# Nanobody mutants against a Gammaproteobacteria methyltransferase

The target was a methyltransferase from Gammaproteobacteria bacterium, possibly a single domain of it.

Target sequence: MDSIFKSSMVALKPGGIFGVVEHRANPGTDLEAMKSSGYVTEAHAIEVALKNGFELVAKSEINANSKDTKDHPKGVWTLPPRLRLDDVDREKYESIGESDRMTLLFRKPL

Starting nanobody (VHH), numbered sequentially along the chain: QVQLVETGGGLVQPGGSLRLSCTASGFTFSKNNMTWYRQAPGKQRELVAVILSDDGRTNYTDSVRGRFTISRDNTKNMVYLQMNSLKPEDTAVYYCNVSYSGSWGQGTQVTVSS

Predicted starting complex, target first:
């Protein structure tokens, strides 16, 4: 995540826009759990963006999924399309669908 | 062990102000970013504001930008949320946390009602 924000800061003109869609962890998920699960908290995404000089402009719930409990045995990859548990509880994970995702819009300052 | 104690909530009329305080312990406060969250009845806990430990930069969710101000005092291990121009939709239990902690305080209730 940090390297994407660094590269975007170099590439964008002042006032340039950068969108992020990412698997959303429950608030309070620690860094180690984020790394192992593939979910990222909104707080962490915003913190990384701020450290790289971006500002948050907008949020959208267009990629939200309230069915995602974010507590799956193989992290986010338990869910479709990966289905990392193969046939184990497949109907359960297919009924949840794809992960709950944050959708954030950032801007490089003027 | 992370411990968080939120205070300063209350009942206030629309357009009013409140200042929330959070006392934090169990981690090196001055080296960690701090976040305010809120949870309205029947909704998920949502991020309100972030303040960085490095240089004190802040960010806010859209619905509170320009009305709320997050600040910190590293000598007292405290984080604050100044809430101005309060609206009924700001009604929630407010929590502070360090972004990596799964431990939560009791929160402080803010109710904005005429």

All structures and binding outcomes described here were predicted computationally, and none was measured.

## Mutant 1

With Tyr100→Arg in the nanobody's CDR3, the modelled interface improved. The starting design could not be placed reliably on the target, whereas this mutant settled with Arg100 against target Leu31. Arginine's long, flexible stem can lie along a hydrophobic side chain, which may have helped, although that contact says little about why tyrosine fared worse. This became the best design so far.

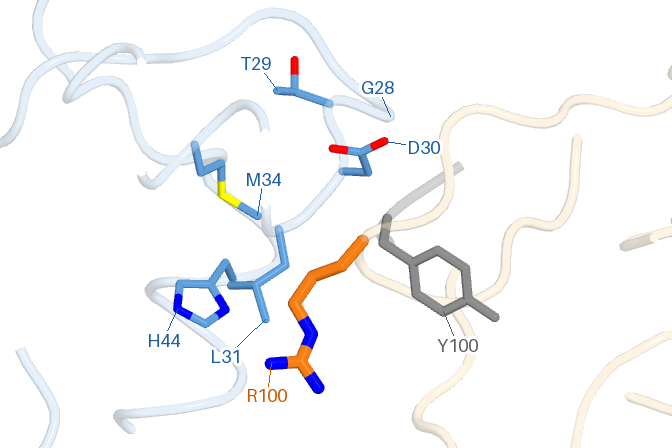
Tyr100→Arg near target Leu31, Met34 and His44, with the old side chain in gray, the new one in orange and target residues in blue. Throughout, dashed lines are the polar contacts of just the one model drawn; the text follows the consensus of the predictions, so the two can differ.

## Mutant 2

Arg57→Asn in CDR2 sharply reduced predicted binding. Arg57 had hydrogen-bonded to the backbone of target Leu50 and rested against Lys51, and without it the model found no dependable binding mode. Asparagine can also donate hydrogen bonds, but it was probably too short to take over. Arg57 was kept.

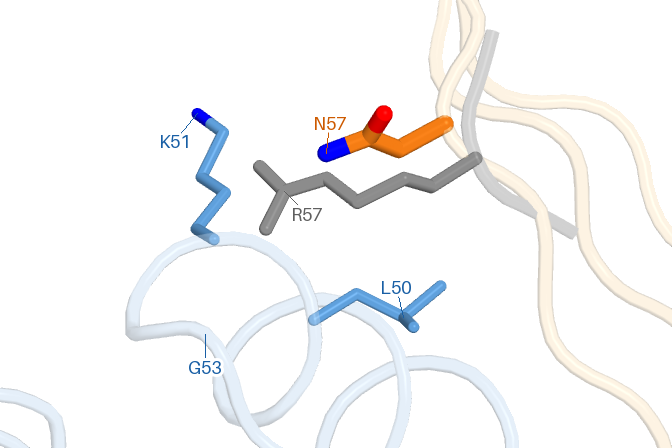
Arg57→Asn beside target Leu50, Lys51 and Gly53.

## Mutant 3

Thr35→Ser in CDR1, Leu52→Ala in CDR2 and Ser99→Ile in CDR3 were together expected to give a much weaker binder. Thr35 had only grazed target Ala43 and Glu47, Leu52 had lain against Glu47 and Leu50, and Ser99 had hydrogen-bonded to Glu47. The mutant's placement was uncertain. Trimming leucine to alanine plausibly removed useful hydrophobic contact, but the three effects could not be separated. The set was discarded.

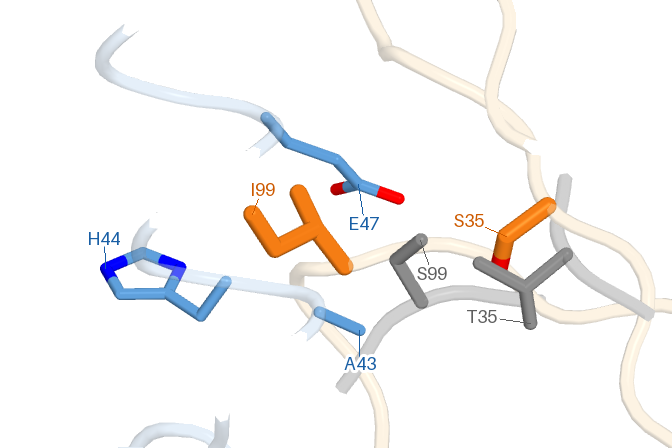
Ser99→Ile and Thr35→Ser near target Ala43, His44 and Glu47.

## Mutant 4

Under Arg57→Gly in CDR2, the modelled interface deteriorated severely. Glycine left no side chain to reach the backbone of target Leu50 or to lie against Lys51, and no convincing complex emerged. Together with the asparagine result, this suggested that the position needed arginine's reach and hydrogen-bond donors. Arg57 again stayed.

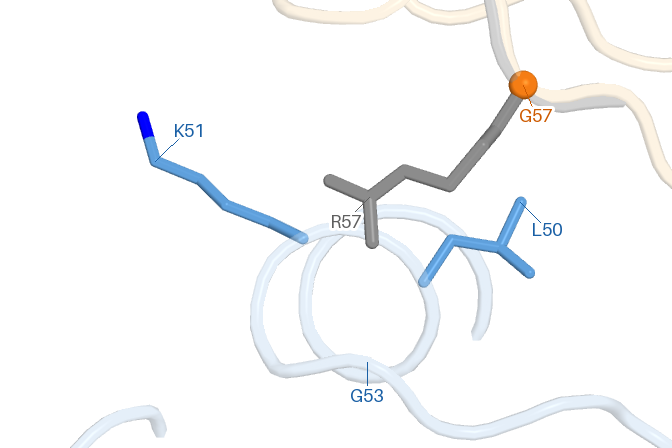
Arg57→Gly, overlaid on the earlier design's pose, with target Leu50, Lys51 and Gly53.

## Mutant 5

Val50→Asn and Leu52→Asn in CDR2, with Ser101→Leu in CDR3, were expected to reduce affinity greatly. Val50 had made slight contact with target Ile46 and Glu47, Leu52 had covered Glu47 and Leu50, and Ser101 had skimmed the loop residues Gly28 and Asp30. The mutant lacked a well-defined position. Polar amides may have been a poor match for the helix's hydrophobic side chains, or leucine may have crowded the loop. None of the mutations was retained.

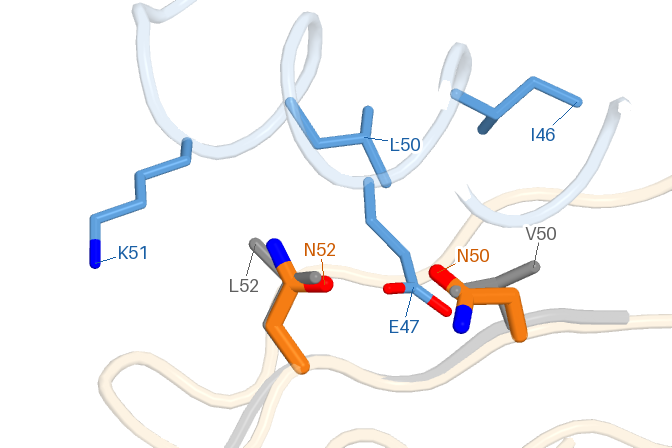
Leu52→Asn and Val50→Asn, overlaid on the earlier design's pose, facing target Ile46, Glu47, Leu50 and Lys51.

## Mutant 6

Predicted binding fell steeply with Asn33→Tyr in CDR1, Arg57→Ser in CDR2 and Ser99→Asn in CDR3. The mutations replaced both Asn33 and Ser99, which had hydrogen-bonded to target Glu47, along with the arginine that bonded to the Leu50 backbone. The nanobody no longer docked reliably. Given the single mutations at position 57, losing that arginine may have been enough, so little could be concluded about the other two. All were dropped.

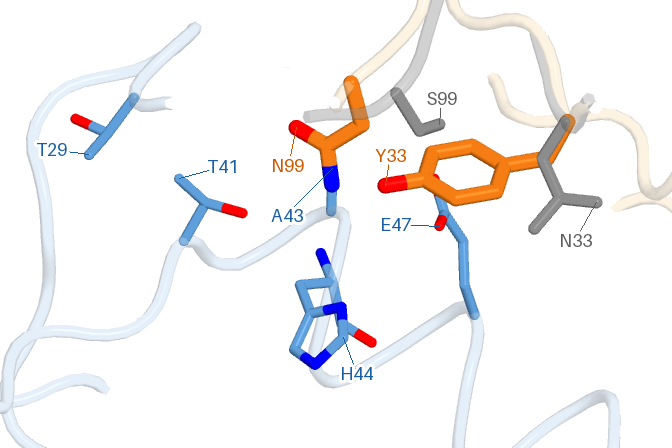
Asn33→Tyr and Ser99→Asn, overlaid on the earlier design's pose, near target Ala43, His44 and Glu47.

## Mutant 7

Asn33→Asp in CDR1, Gly56→Ser in CDR2 and Ser99→Ile in CDR3 were together expected to enhance affinity. Asp33 lost asparagine's hydrogen bond to target Glu47 and sat close to that like charge, but it formed a salt bridge with Lys51. Ile99 also gave up a hydrogen bond to Glu47, fitting instead against Ala43, His44 and Glu47 on the helix face. Position 56 had no lasting contact before or after.

Elsewhere in the nanobody, Leu52 gained contact with target Lys51, while Arg100 added a salt bridge to Glu47 and a backbone-to-backbone hydrogen bond with Leu31. Charge pairing and broader nonpolar contact apparently outweighed the lost hydrogen bonds, though no single mutation could be credited. Ile99 had also been in mutant 3, so that loss probably involved its companions. All three mutations were carried into the new best design so far.

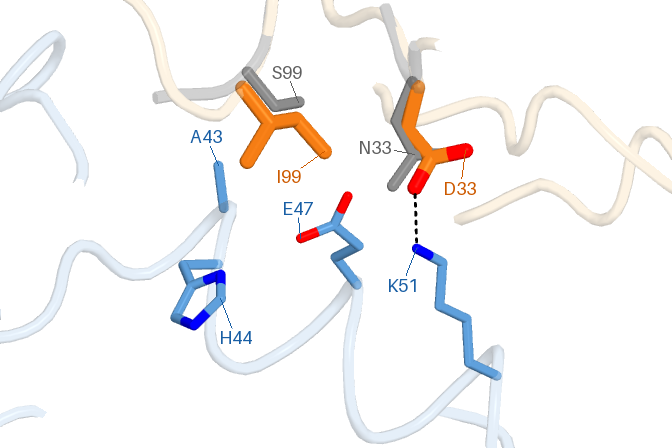
Ser99→Ile and Asn33→Asp against target Ala43, His44, Glu47 and Lys51.

## Mutant 8

Predicted binding was improved by Asn32→Arg in CDR1 with Asp55→Asn in CDR2. Neither position touched the target consistently, before or after, so direct contacts did not explain the gain. The nanobody's Arg100 did pick up contacts with target Met34 and His44. The pair may have adjusted the loops, or the added positive charge may have suited the nearby acidic residues of the target. Both were kept, making this the best design so far.

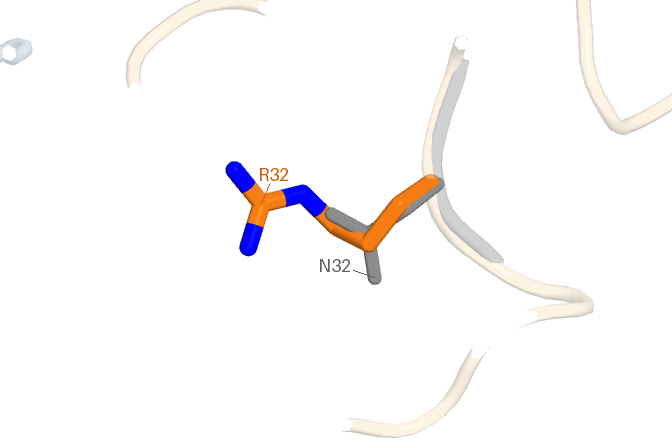
Asn32→Arg, with no target residue close enough to be drawn.

## Mutant 9

Arg57→Ile in CDR2, combined with Arg100→Gln and Gly102→Asn in CDR3, was expected to make a far weaker binder. Arg57 had still bonded to the backbone of target Leu50 and now lay against Gly53. Arg100 had spanned Leu31, Met34 and His44 and paired with Glu47, while Gly102 had only brushed Gly28 and Asp30. The model could not settle on a complex. Isoleucine's side chain cannot hydrogen-bond and glutamine cannot form a salt bridge, so two likely anchors were weakened at once. The mutations were set aside.

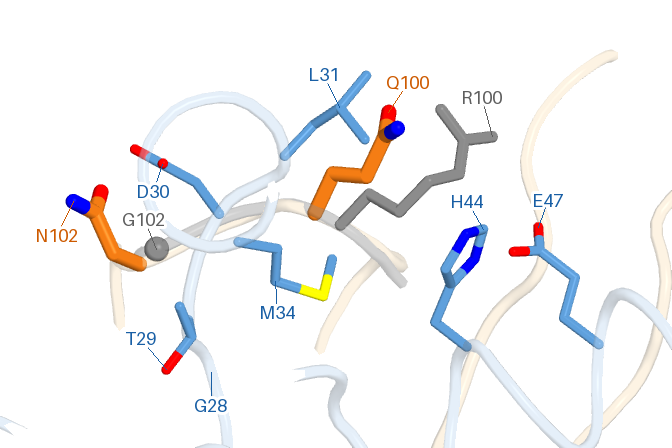
Arg100→Gln and Gly102→Asn, overlaid on the earlier design's pose, near target Gly28, Asp30, Leu31, His44 and Glu47.

## Mutant 10

The modelled interface deteriorated badly with Phe29→Val in CDR1 and Ile99→Ser and Arg100→Tyr in CDR3. Phe29 had made no persistent target contact, but the other two mutations restored starting residues where Ile99 and Arg100 had gripped the target around His44 and Glu47. As with the starting design, the placement was unreliable. Losing that grip was the likeliest cause, although Phe29 may have supported its own loop. The best design so far was unchanged.

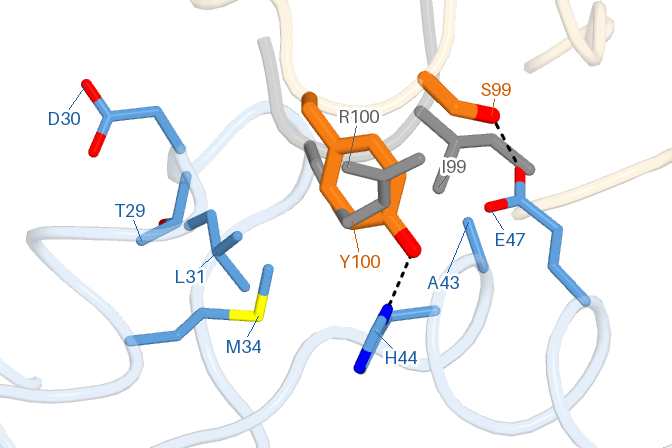
Arg100→Tyr and Ile99→Ser near target Leu31, Met34, Ala43, His44 and Glu47.

## Mutant 11

A large drop in affinity was predicted for Asp33→Lys in CDR1, Arg57→Asn in CDR2 and Ser101→Leu in CDR3. Lysine at position 33 could in principle pair with target Glu47, but it would repel Lys51, the former salt-bridge partner. Ser101 had lightly touched the target loop from Gly28 to Asp30. No trustworthy binding mode remained. Since Arg57→Asn had been very damaging alone, the charge reversal could not be judged separately. None was adopted.

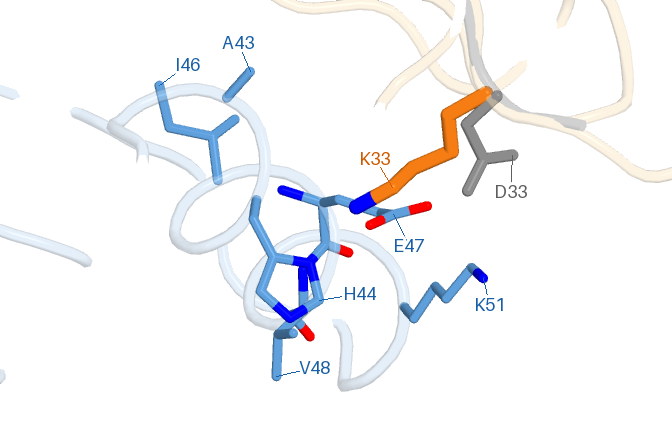
Asp33→Lys, overlaid on the earlier design's pose, near target His44, Glu47 and Lys51.

## Mutant 12

Val50→Phe in CDR2 and Arg100→Met in CDR3 greatly reduced predicted binding. Val50 had sat at the edge of contact with target Ile46 and Leu50, where an aromatic ring may not have fitted. Methionine could mimic arginine's stem against Leu31 and Met34, but not its salt bridge to Glu47. Either change might explain why the complex became ill-defined, and both were rejected.

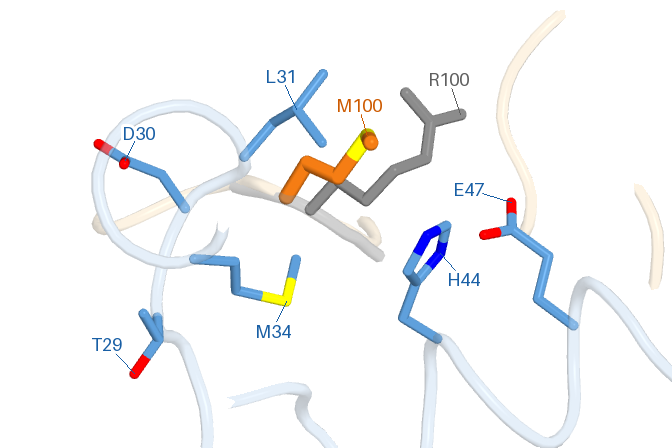
Arg100→Met, overlaid on the earlier design's pose, near target Leu31, Met34, His44 and Glu47.

## Mutant 13

Leu52→Phe and Arg57→Tyr in CDR2, with Ser101→Arg in CDR3, were expected to reduce affinity severely. Leu52 had nestled against target Glu47, Leu50 and Lys51, next to Arg57's backbone hydrogen bond, and Ser101 had been only marginally involved. The mutant could not be positioned with confidence. Rigid rings may have suited this end of the helix less well than flexible side chains, though losing Arg57 might alone account for the result. The set was not kept.

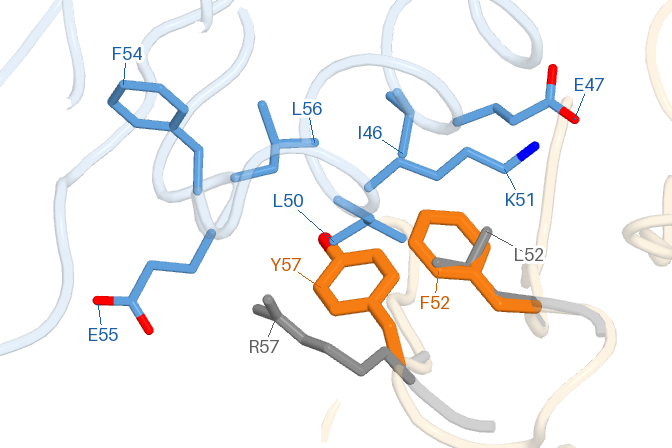
Leu52→Phe and Arg57→Tyr, overlaid on the earlier design's pose, near target Glu47, Leu50, Lys51 and Phe54.

## Mutant 14

With Arg100→Glu alone in CDR3, predicted binding was reduced. The nanobody stayed docked, and Glu100 still touched target Leu31 and His44, even hydrogen-bonding to the latter. However, the Met34 contact and the backbone bond to Leu31 were lost, and the salt bridge with Glu47 gave way to an encounter between like charges. Arginine had itself been near the like-charged Lys51, but pairing with Glu47 apparently mattered more. Arg100 was retained.

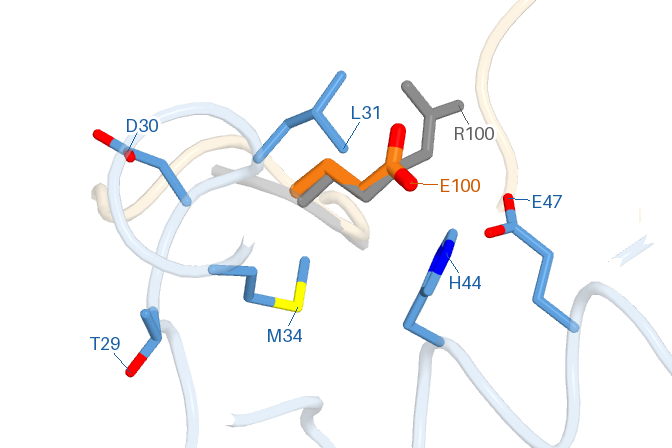
Arg100→Glu among target Leu31, Met34, His44 and Glu47.

## Mutant 15

Leu52→Trp and Thr58→Phe in CDR2, plus Ser101→Tyr in CDR3, gave what was expected to be a much weaker binder. Large aromatics replaced a leucine fitted against the target helix, a threonine that just reached Leu50 and a serine beside the Gly28 to Asp30 loop. The model produced no reliable arrangement even with both interface arginines intact. Crowding was a plausible cause, but it could not be assigned to one site. All three were discarded.

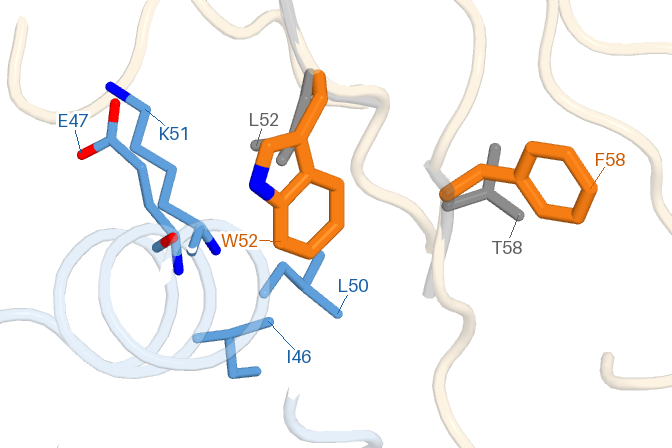
Leu52→Trp and Thr58→Phe, overlaid on the earlier design's pose, near target Ile46, Glu47, Leu50 and Lys51.

## Mutant 16

For Asp33→Asn in CDR1, Asn59→Gln in CDR2 and Ile99→Leu in CDR3, the modelled interface deteriorated markedly. Asn33 regained its hydrogen bond to target Glu47 but lost the salt bridge to Lys51. Gln59 kept contact with Ile46 and Leu56, extended to Leu50 and Glu55, and hydrogen-bonded to the backbone of the Leu56 strand. Leu99 touched the same residues as isoleucine, and Arg100 lay more closely against Glu47. The lost salt bridge may have contributed, but these contacts did not explain so large a decline. The mutations were dropped.

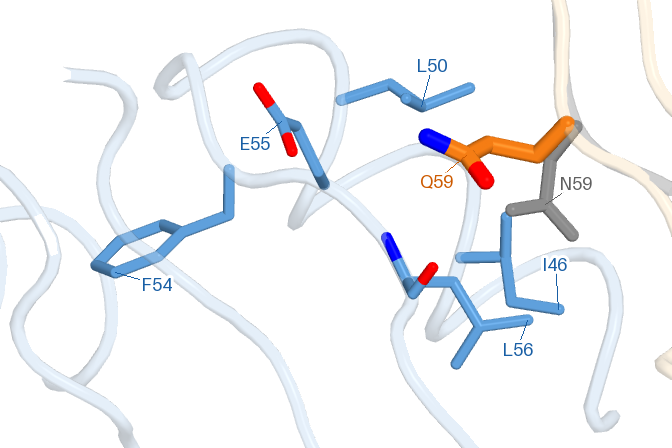
Asn59→Gln beside target Ile46, Leu50, Glu55 and Leu56.

## Mutant 17

Asp33→Glu in CDR1 was expected to reduce affinity substantially. Glu33 kept the salt bridge with target Lys51, added close contact with that lysine and remained next to the like-charged Glu47. The contacts therefore offered no clear explanation. The extra methylene may have placed the carboxylate less comfortably between the two target charges. Asp33 was kept.

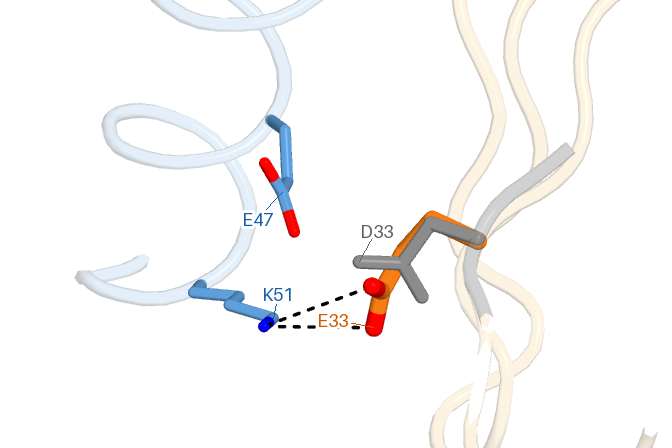
Asp33→Glu next to target Glu47 and Lys51.

## What the predictions favor for this target

Mutant 8 was the best design overall, carrying Asn32→Arg, Asn33→Asp, Asp55→Asn, Gly56→Ser, Ser99→Ile and Tyr100→Arg. Its interface was modelled with confidence, and its predicted binding was far better than that of the start.

Final sequence: QVQLVETGGGLVQPGGSLRLSCTASGFTFSKRDMTWYRQAPGKQRELVAVILSDNSRTNYTDSVRGRFTISRDNTKNMVYLQMNSLKPEDTAVYYCNVIRSGSWGQGTQVTVSS

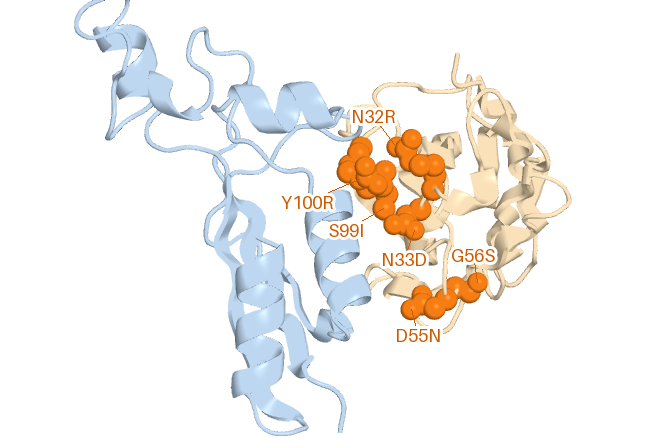
The final complex, with the target in pale blue, the nanobody in pale orange and side chains that differ from the start as orange spheres.

The predictions favored a binder covering the target helix from Ala43 to Lys51, with a long side chain at each end. Nanobody Arg100 lay across target Leu31, Met34 and His44 and paired with Glu47, while Arg57 bonded to the Leu50 backbone. Single mutations supported both arginines, and also the short acid Asp33 over glutamate opposite target Lys51.

Between the arginines, the best models had medium-sized aliphatic side chains, Ile99 and Leu52, against the helix, with Asn59 beside target Ile46 and Leu56. These positions were only varied in combination, so the evidence was less direct. Framework Leu47 met target Ala43, and framework Tyr37, Arg45 and Trp104 gathered around target Pro27, but none was tested.

The predictions argued against shortening Arg57, putting an acid at position 100 or lengthening Asp33. Less certainly, they disfavored small or polar replacements for Leu52 and bulky side chains at nanobody positions 50, 52, 58 and 101. Extra contacts alone did not ensure better predicted binding, and side-chain length appeared to matter alongside charge.